The target is shikimate dehydrogenase (NADP(+)) from Companilactobacillus: MSQALYGLIGYPAMHSKSPQMHNAALSRLHIDAKYQAFEFPPTKLDEEVQKLKLMNIQGFNVTMPYKQAIISYLDEVDPLADKLQSVNTVKKVGQKWVGTSTDGPGFWHTIKNYPQKALILGTGGAARSIISSAPADVELKVYNRHSKRFDHHYQQLKELFGIELQPLSEIKNDLSEADLIVNATNAGMSDNESILSVEDLSQAKANAHVVDIIYRDTPTALINNALQAGLTAENGLNMLVGQGILSFNFWFGQPAPEDLMQKMVHQ

The starting binder is a 117-residue nanobody (VHH): QLQLVESGGGLVQAGGSMRLSCAASGSFSSPFMGWHRQAPGKQRELVAAIGGFVAVYDDSVKGRFTISRDNTKNTVYLQMNSLKVEDTAVYYCARGFFGLRSQYDYWGQGTQVTVSS

This is the structural model for those sequences.
Amino acid sequence: MSQALYGLIGYPAMHSKSPQMHNAALSRLHIDAKYQAFEFPPTKLDEEVQKLKLMNIQGFNVTMPYKQAIISYLDEVDPLADKLQSVNTVKKVGQKWVGTSTDGPGFWHTIKNYPQKALILGTGGAARSIISSAPADVELKVYNRHSKRFDHHYQQLKELFGIELQPLSEIKNDLSEADLIVNATNAGMSDNESILSVEDLSQAKANAHVVDIIYRDTPTALINNALQAGLTAENGLNMLVGQGILSFNFWFGQPAPEDLMQKMVHQ
Amino acid sequence: QLQLVESGGGLVQAGGSMRLSCAASGSFSSPFMGWHRQAPGKQRELVAAIGGFVAVYDDSVKGRFTISRDNTKNTVYLQMNSLKVEDTAVYYCARGFFGLRSQYDYWGQGTQVTVSS
Repeated sequence: MSQALYGLIGYPAMHSKSPQMHNAALSRLHIDAKYQAFEFPPTKLDEEVQKLKLMNIQGFNVTMPYKQAIISYLDEVDPLADKLQSVNTVKKVGQKWVGTSTDGPGFWHTIKNYPQKALILGTGGAARSIISSAPADVELKVYNRHSKRFDHHYQQLKELFGIELQPLSEIKNDLSEADLIVNATNAGMSDNESILSVEDLSQAKANAHVVDIIYRDTPTALINNALQAGLTAENGLNMLVGQGILSFNFWFGQPAPEDLMQKMVHQ
Repeated sequence: QLQLVESGGGLVQAGGSMRLSCAASGSFSSPFMGWHRQAPGKQRELVAAIGGFVAVYDDSVKGRFTISRDNTKNTVYLQMNSLKVEDTAVYYCARGFFGLRSQYDYWGQGTQVTVSS
């Protein structure tokens, strides 16, 4: 009897926390399967997908840079994931590969107090996932830095969601009413850049919550600025766990052990 | 407990219009509500789904069907225009995260839509 294979594809992928949380969940529930990372450069995608098929992989996650490229290998794609052109989760159903996205629902799955008003910074794939899965009664405002591509991003966001993108310079008009502020950009990934200053964040409600979807070993400048302004803040580990929980539920048709998966990622 | 009750089905001439309603009782916290349909001898398929800021449609119904949501009434609607005989099916309201036919969460009992030529 062969152990069932699950995994993650990406470049990079070997430092992901997904294997430890999924393997712990599989062990807890006595599911005879393993989850491993498959790291390969984009020039190898065709070859590696064929290897996964030959290995009879039963499901896998997809991270950068393959979330869009994987779609051409799938037999069915969830209509929302197809509209977003982003798949992070694949399941084998019979002889077919079926794709969906758990990034957006995963983010909202971990939000304990749903906001009345949320400010989203960025227009990339992570932002679009979060926007697309927001509860209907949450008011969203979306901001981006005013670059030469701003009008292009404005048109894309309006077409996808009917939301008018605002320049980041105008965020001060909304800070005092926001319950949730989300950095869905790469600002702060590689250095101490913060998309919002302590002065900006000091204008927010006292009980506002800040989420930076970035994770790194030290807190990002945004997290530090939020804490200095007296706000609660968290990094992207909760979203990582949330998407993982929903991918697990999708693969196995049963609830993931959420407390265990949280523990394994946050250790 | 969440319960989903469809209404508005029936017999309609090809080219006609019909509006389906799905009333939810209990918790209505899922980000997505959708309509699926099952024609005789066929698999249940997604017709349309709606979240807070996005609606998606199967290609066969784009431009003819409109999904909408009224959270104050806990109700999801499917307006069906320019109906074709091929639209004949049992229509199910459903709640789920992803809209894939293999995803099960909560389903209504279904309402029959019959389009005559």

Residues are numbered sequentially along each chain, not by an antibody scheme. The site is largely helical and includes target P79, L80 and K83, T102 and P105, S132 and S133, F161, and L246 and F250, along with loop residues such as D78. In the starting design, binder CDR2 lies against target L80, K83 and F161, CDR1 touches L80 and S133, and CDR3 reaches D78, P105, L246 and F250.

All structures and changes in binding described here come from computation, not experiment. Each variant is built on and compared with the template, the best design up to that point.

## Variant 1: P31Q+V54Q

P31Q+V54Q is predicted to diminish binding. In the template, binder P31 in CDR1 only grazes target S133, whereas V54 in CDR2 rests against target L80, K83, S132 and F161. The variant cannot be placed reliably. A longer, polar glutamine may suit the valine's partly hydrophobic surroundings poorly, but losing the rigid proline could also matter.

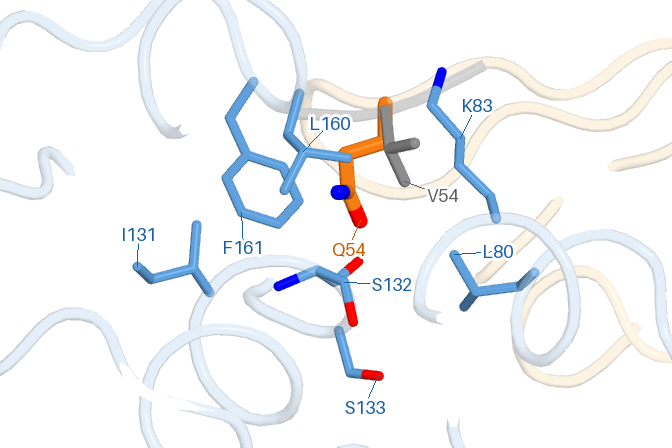
V54Q laid onto the template's pose near target L80, K83, S132 and F161, with the old side chain gray, the new one orange and target residues blue. Only one of the repeated predictions is pictured each time, with dashes for its possible hydrogen bonds; the text goes by what most predictions agree on, which may be fewer bonds.

## Variant 2: A55G

With A55G, predicted binding is weaker. Binder A55 in CDR2 makes a backbone hydrogen bond to target K83. Glycine could in principle keep that bond, so the cost may come from a more flexible loop, although there is no dependable model of the variant complex to confirm this.

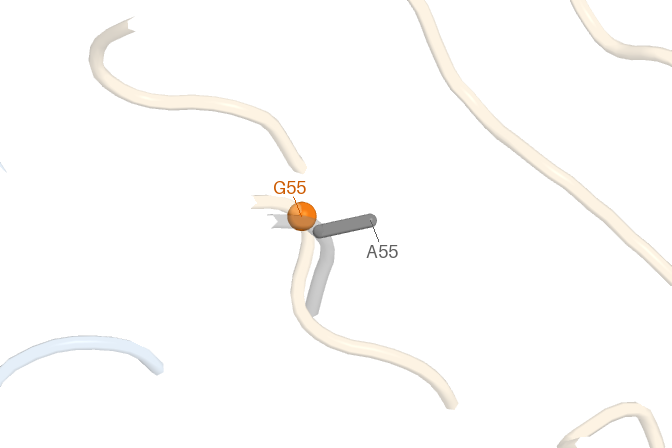
A55G, with no target residue near enough to be drawn.

## Variant 3: V56D

V56D is expected to enhance affinity greatly, and the variant becomes the template. Binder V56 in CDR2 touches target P79, L80 and K83, while the aspartate keeps only P79, and the nanobody shifts. Binder P31 now packs against target S133 and A134, and binder F32 reaches target P105. Meanwhile, framework L46 leaves target P79, and binder F53 leaves target A134 and L140. No salt bridge appears for the aspartate, so the gain may reflect the new seating of the binder.

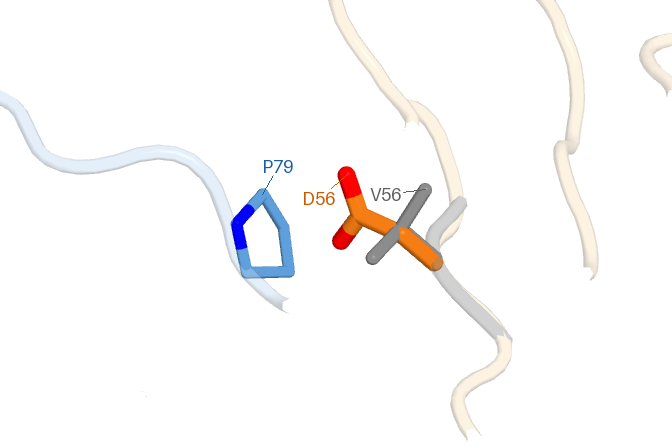
V56D beside target P79, with the old binder laid onto the new pose.

## Variant 4: F53T

F53T is predicted to impair binding severely. In the new template, binder F53 in CDR2 lies against target I131, S132 and F161. No reliable pose emerges with threonine, which is probably too small and polar to cover this mostly hydrophobic patch as the ring does.

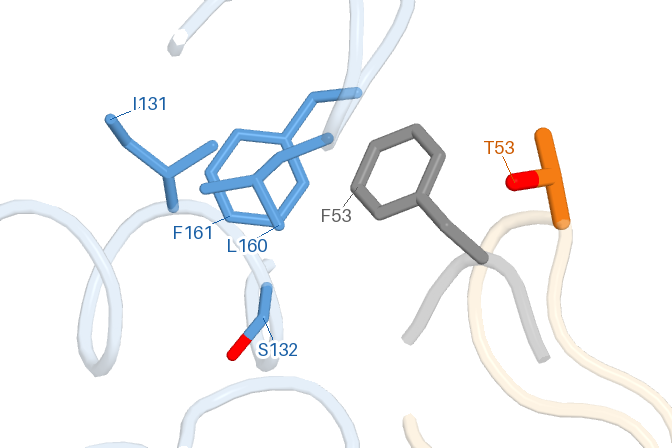
F53T laid onto the template's pose, with target I131, S132, L160 and F161.

## Variant 5: F53R

Predicted binding is much weaker with F53R. Arginine has the reach that threonine lacks, but it would bring a charge to target I131 and F161, and its contacts remain uncertain. Together, the two substitutions suggest that this position needs a broad nonpolar surface and that length alone is insufficient.

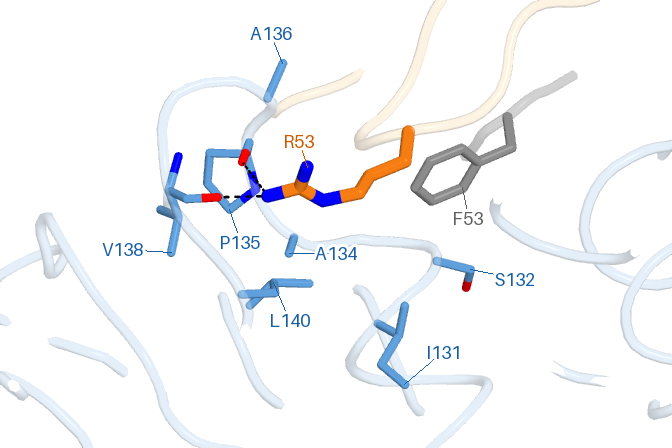
F53R among target residues including I131, S132, A134 and L140.

## Variant 6: R101L

R101L is expected to reduce affinity sharply. Binder R101 in CDR3 forms a backbone hydrogen bond to target D78 and leans on P79, while the variant has no trustworthy pose. Leucine retains the backbone groups, so the loss may involve the loop's shape or the removal of a positive charge near the acidic target D78.

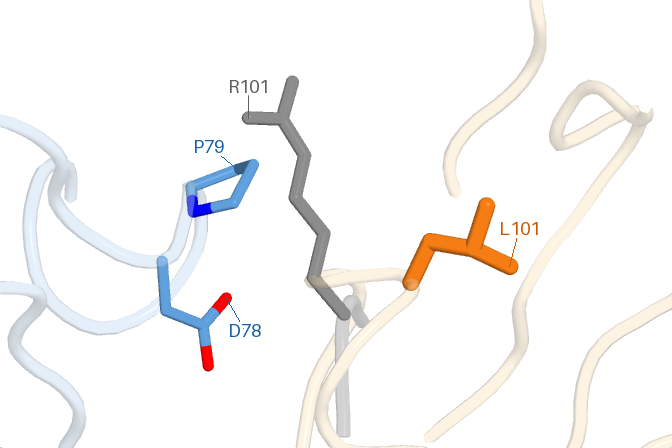
R101L next to target D78 and P79.

## Variant 7: F28S+S29L

The CDR1 pair F28S+S29L is predicted to diminish binding. Binder position 28 trades packing against target Y114 for a hydrogen bond to D137, and binder position 29 moves from brushing target P135 to brushing A136. Binder F53 also loses target I131, and framework R69 loses target A136. The new hydrogen bond apparently fails to repay the lost packing, though neither substitution can be blamed alone.

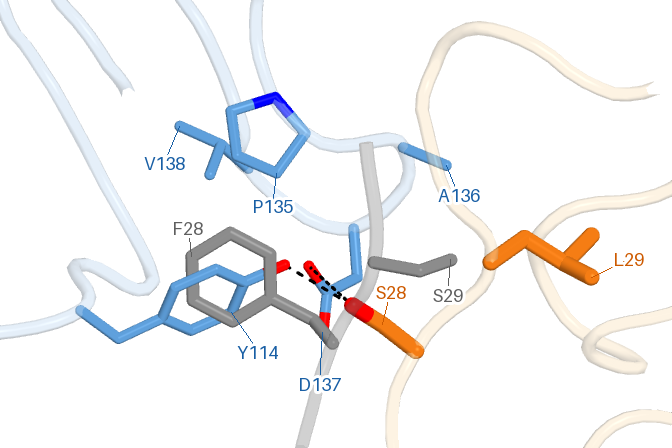
F28S+S29L with target Y114, P135, A136, D137 and V138.

## Variant 8: F28K+V54D

For F28K+V54D, predicted binding is far weaker. In the template, binder F28 contacts target Y114, and binder V54 contacts target P79, L80 and K83. Both substitutions put a charge where a hydrophobic side chain packs, and either could be responsible. How the variant would sit is unresolved.

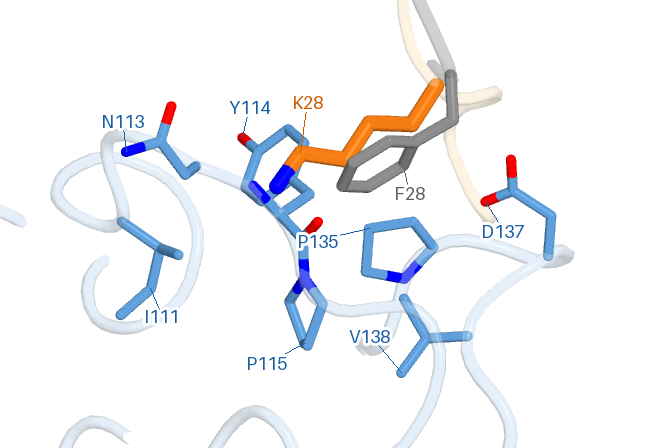
F28K laid onto the template's pose, with target residues including Y114, P135 and D137.

## Variant 9: F28Y

F28Y leaves predicted binding essentially unchanged, and the template keeps its phenylalanine. The tyrosine preserves the contact with target Y114 and adds one with P135. An aromatic ring seems sufficient here, with no evident benefit from the hydroxyl or the extra contact.

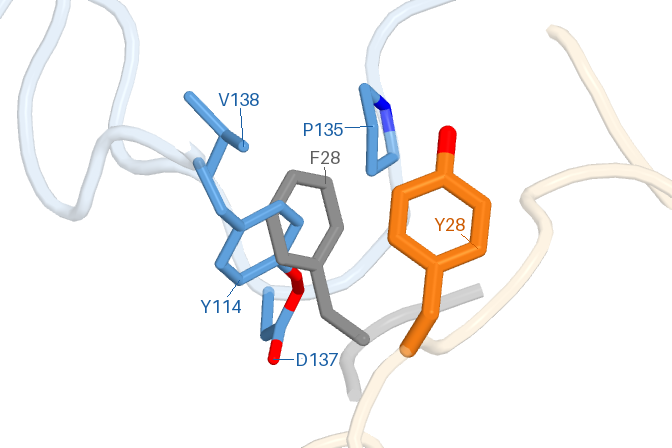
F28Y alongside target Y114, P135, D137 and V138.

## Variant 10: V54W

V54W is predicted to impair binding greatly. Binder V54 fits against target P79, L80 and K83, and no convincing pose is found with tryptophan. Since both side chains are hydrophobic, the likely problem is bulk, with the indole crowding a space suited to a compact residue.

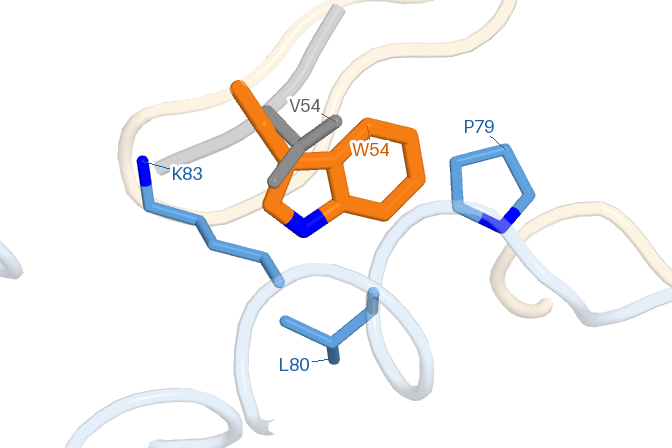
V54W laid onto the template's pose beside target P79, L80 and K83.

## Variant 11: G52T+R101D

G52T+R101D is expected to reduce affinity by a wide margin. Binder G52 in CDR2 lightly touches target L80, K83 and S132, where a branched side chain may not fit. At binder position 101, aspartate could be repelled by target D78. The variant's placement is uncertain and the effects are not separated, but the result agrees with the cost of losing arginine in R101L.

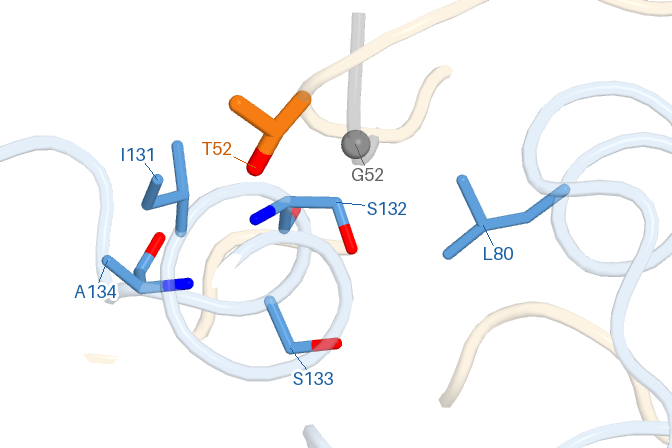
G52T laid onto the template's pose near target L80 and I131 through A134.

## Variant 12: F53I+D56N

Predicted binding is much weaker for F53I+D56N, which yields no dependable pose. Isoleucine stays hydrophobic but removes the ring that meets target I131, S132 and F161. Asparagine removes the binder's negative charge beside target P79. The other F53 substitutions make the missing ring a plausible cause, although D56N may contribute.

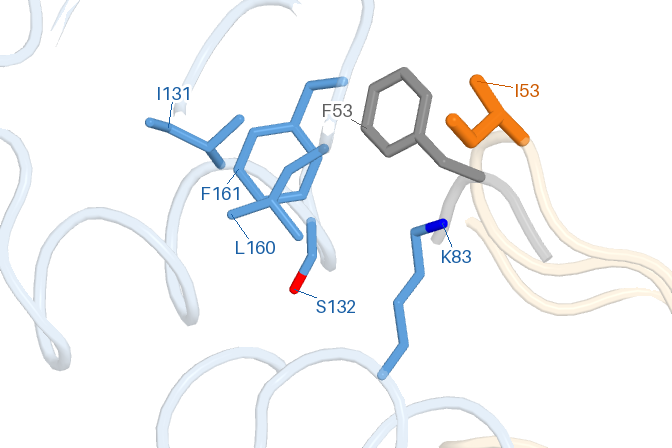
F53I laid onto the template's pose, with target K83, I131, S132, L160 and F161.

## Variant 13: A55T+Q103G

A55T+Q103G is predicted to improve binding, and both substitutions pass into the template. Binder position 55 now has no persistent target contact as either alanine or threonine. In CDR3, glycine gives up the hydrogen bond from binder Q103 to the backbone of target N249, and binder F98 loses target T102. These contacts do not explain the gain, and neither substitution can be credited alone.

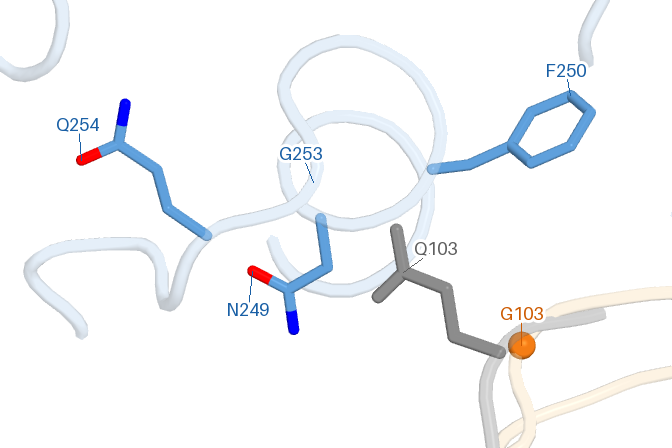
Q103G near target N249, F250, G253 and Q254.

## Variant 14: F98I

F98I is predicted to boost binding and is carried forward. Binder F98 in CDR3 contacts target T100, P105, L246 and F250, whereas isoleucine keeps just L246 and F250. The neighboring binder residue F97 gains contacts with target L246 and N249, so the smaller side chain may let the loop settle more closely against that helix.

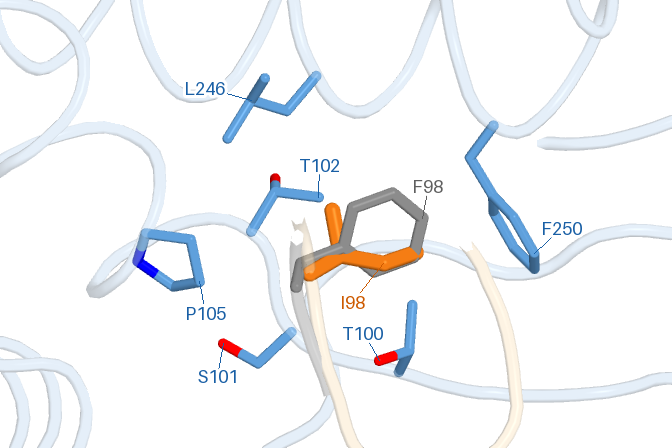
F98I with target T100, S101, T102, P105, L246 and F250.

## Final design and site preferences

The best design overall carries A55T+V56D+F98I+Q103G. Its interface is modelled with confidence, and its predicted binding is far stronger than that of the starting nanobody.

Its sequence is: QLQLVESGGGLVQAGGSMRLSCAASGSFSSPFMGWHRQAPGKQRELVAAIGGFVTDYDDSVKGRFTISRDNTKNTVYLQMNSLKVEDTAVYYCARGFIGLRSGYDYWGQGTQVTVSS

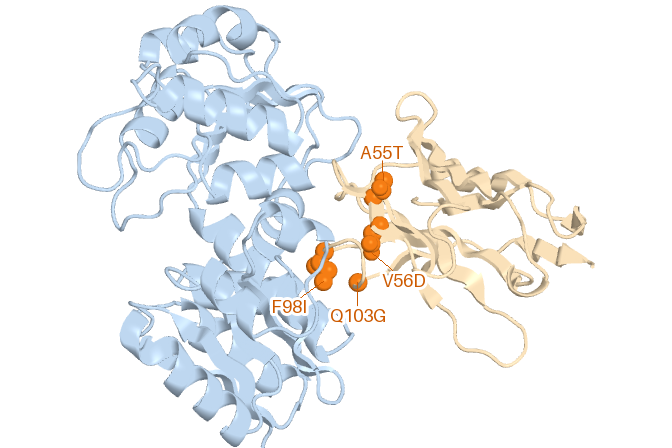
The final complex, with the target pale blue, the binder pale orange and the side chains that differ from the start as orange spheres.

In CDR2, the predictions favor phenylalanine at binder position 53 against target I131, S132 and F161, with its backbone hydrogen-bonded to K83. They also favor a compact valine at position 54 against target L80 and K83. Aspartate at binder position 56, beside target P79, gives the largest predicted gain, perhaps through the accompanying shift in pose.

In CDR3, they favor arginine at position 101, where binder L100 and R101 both make backbone hydrogen bonds to target D78 and rest on P79. Binder F97 and I98 cover the target helix bearing L246, N249 and F250, with isoleucine preferred over phenylalanine at position 98. Binder T55 and G103 are supported only as a pair. In CDR1, P31 and F32 supply nonpolar packing across target L80, P105, S133 and A134. Phenylalanine and tyrosine serve about equally at binder position 28, although it is binder S29 that meets target Y114 in the final model.

The predictions disfavor a small polar or positively charged residue at binder position 53, a bulky one at 54, glycine at 55 and the loss of arginine at 101. Polar or charged replacements for the ring at 28 or the valine at 54 also appear unfavorable, though that evidence comes only from paired substitutions.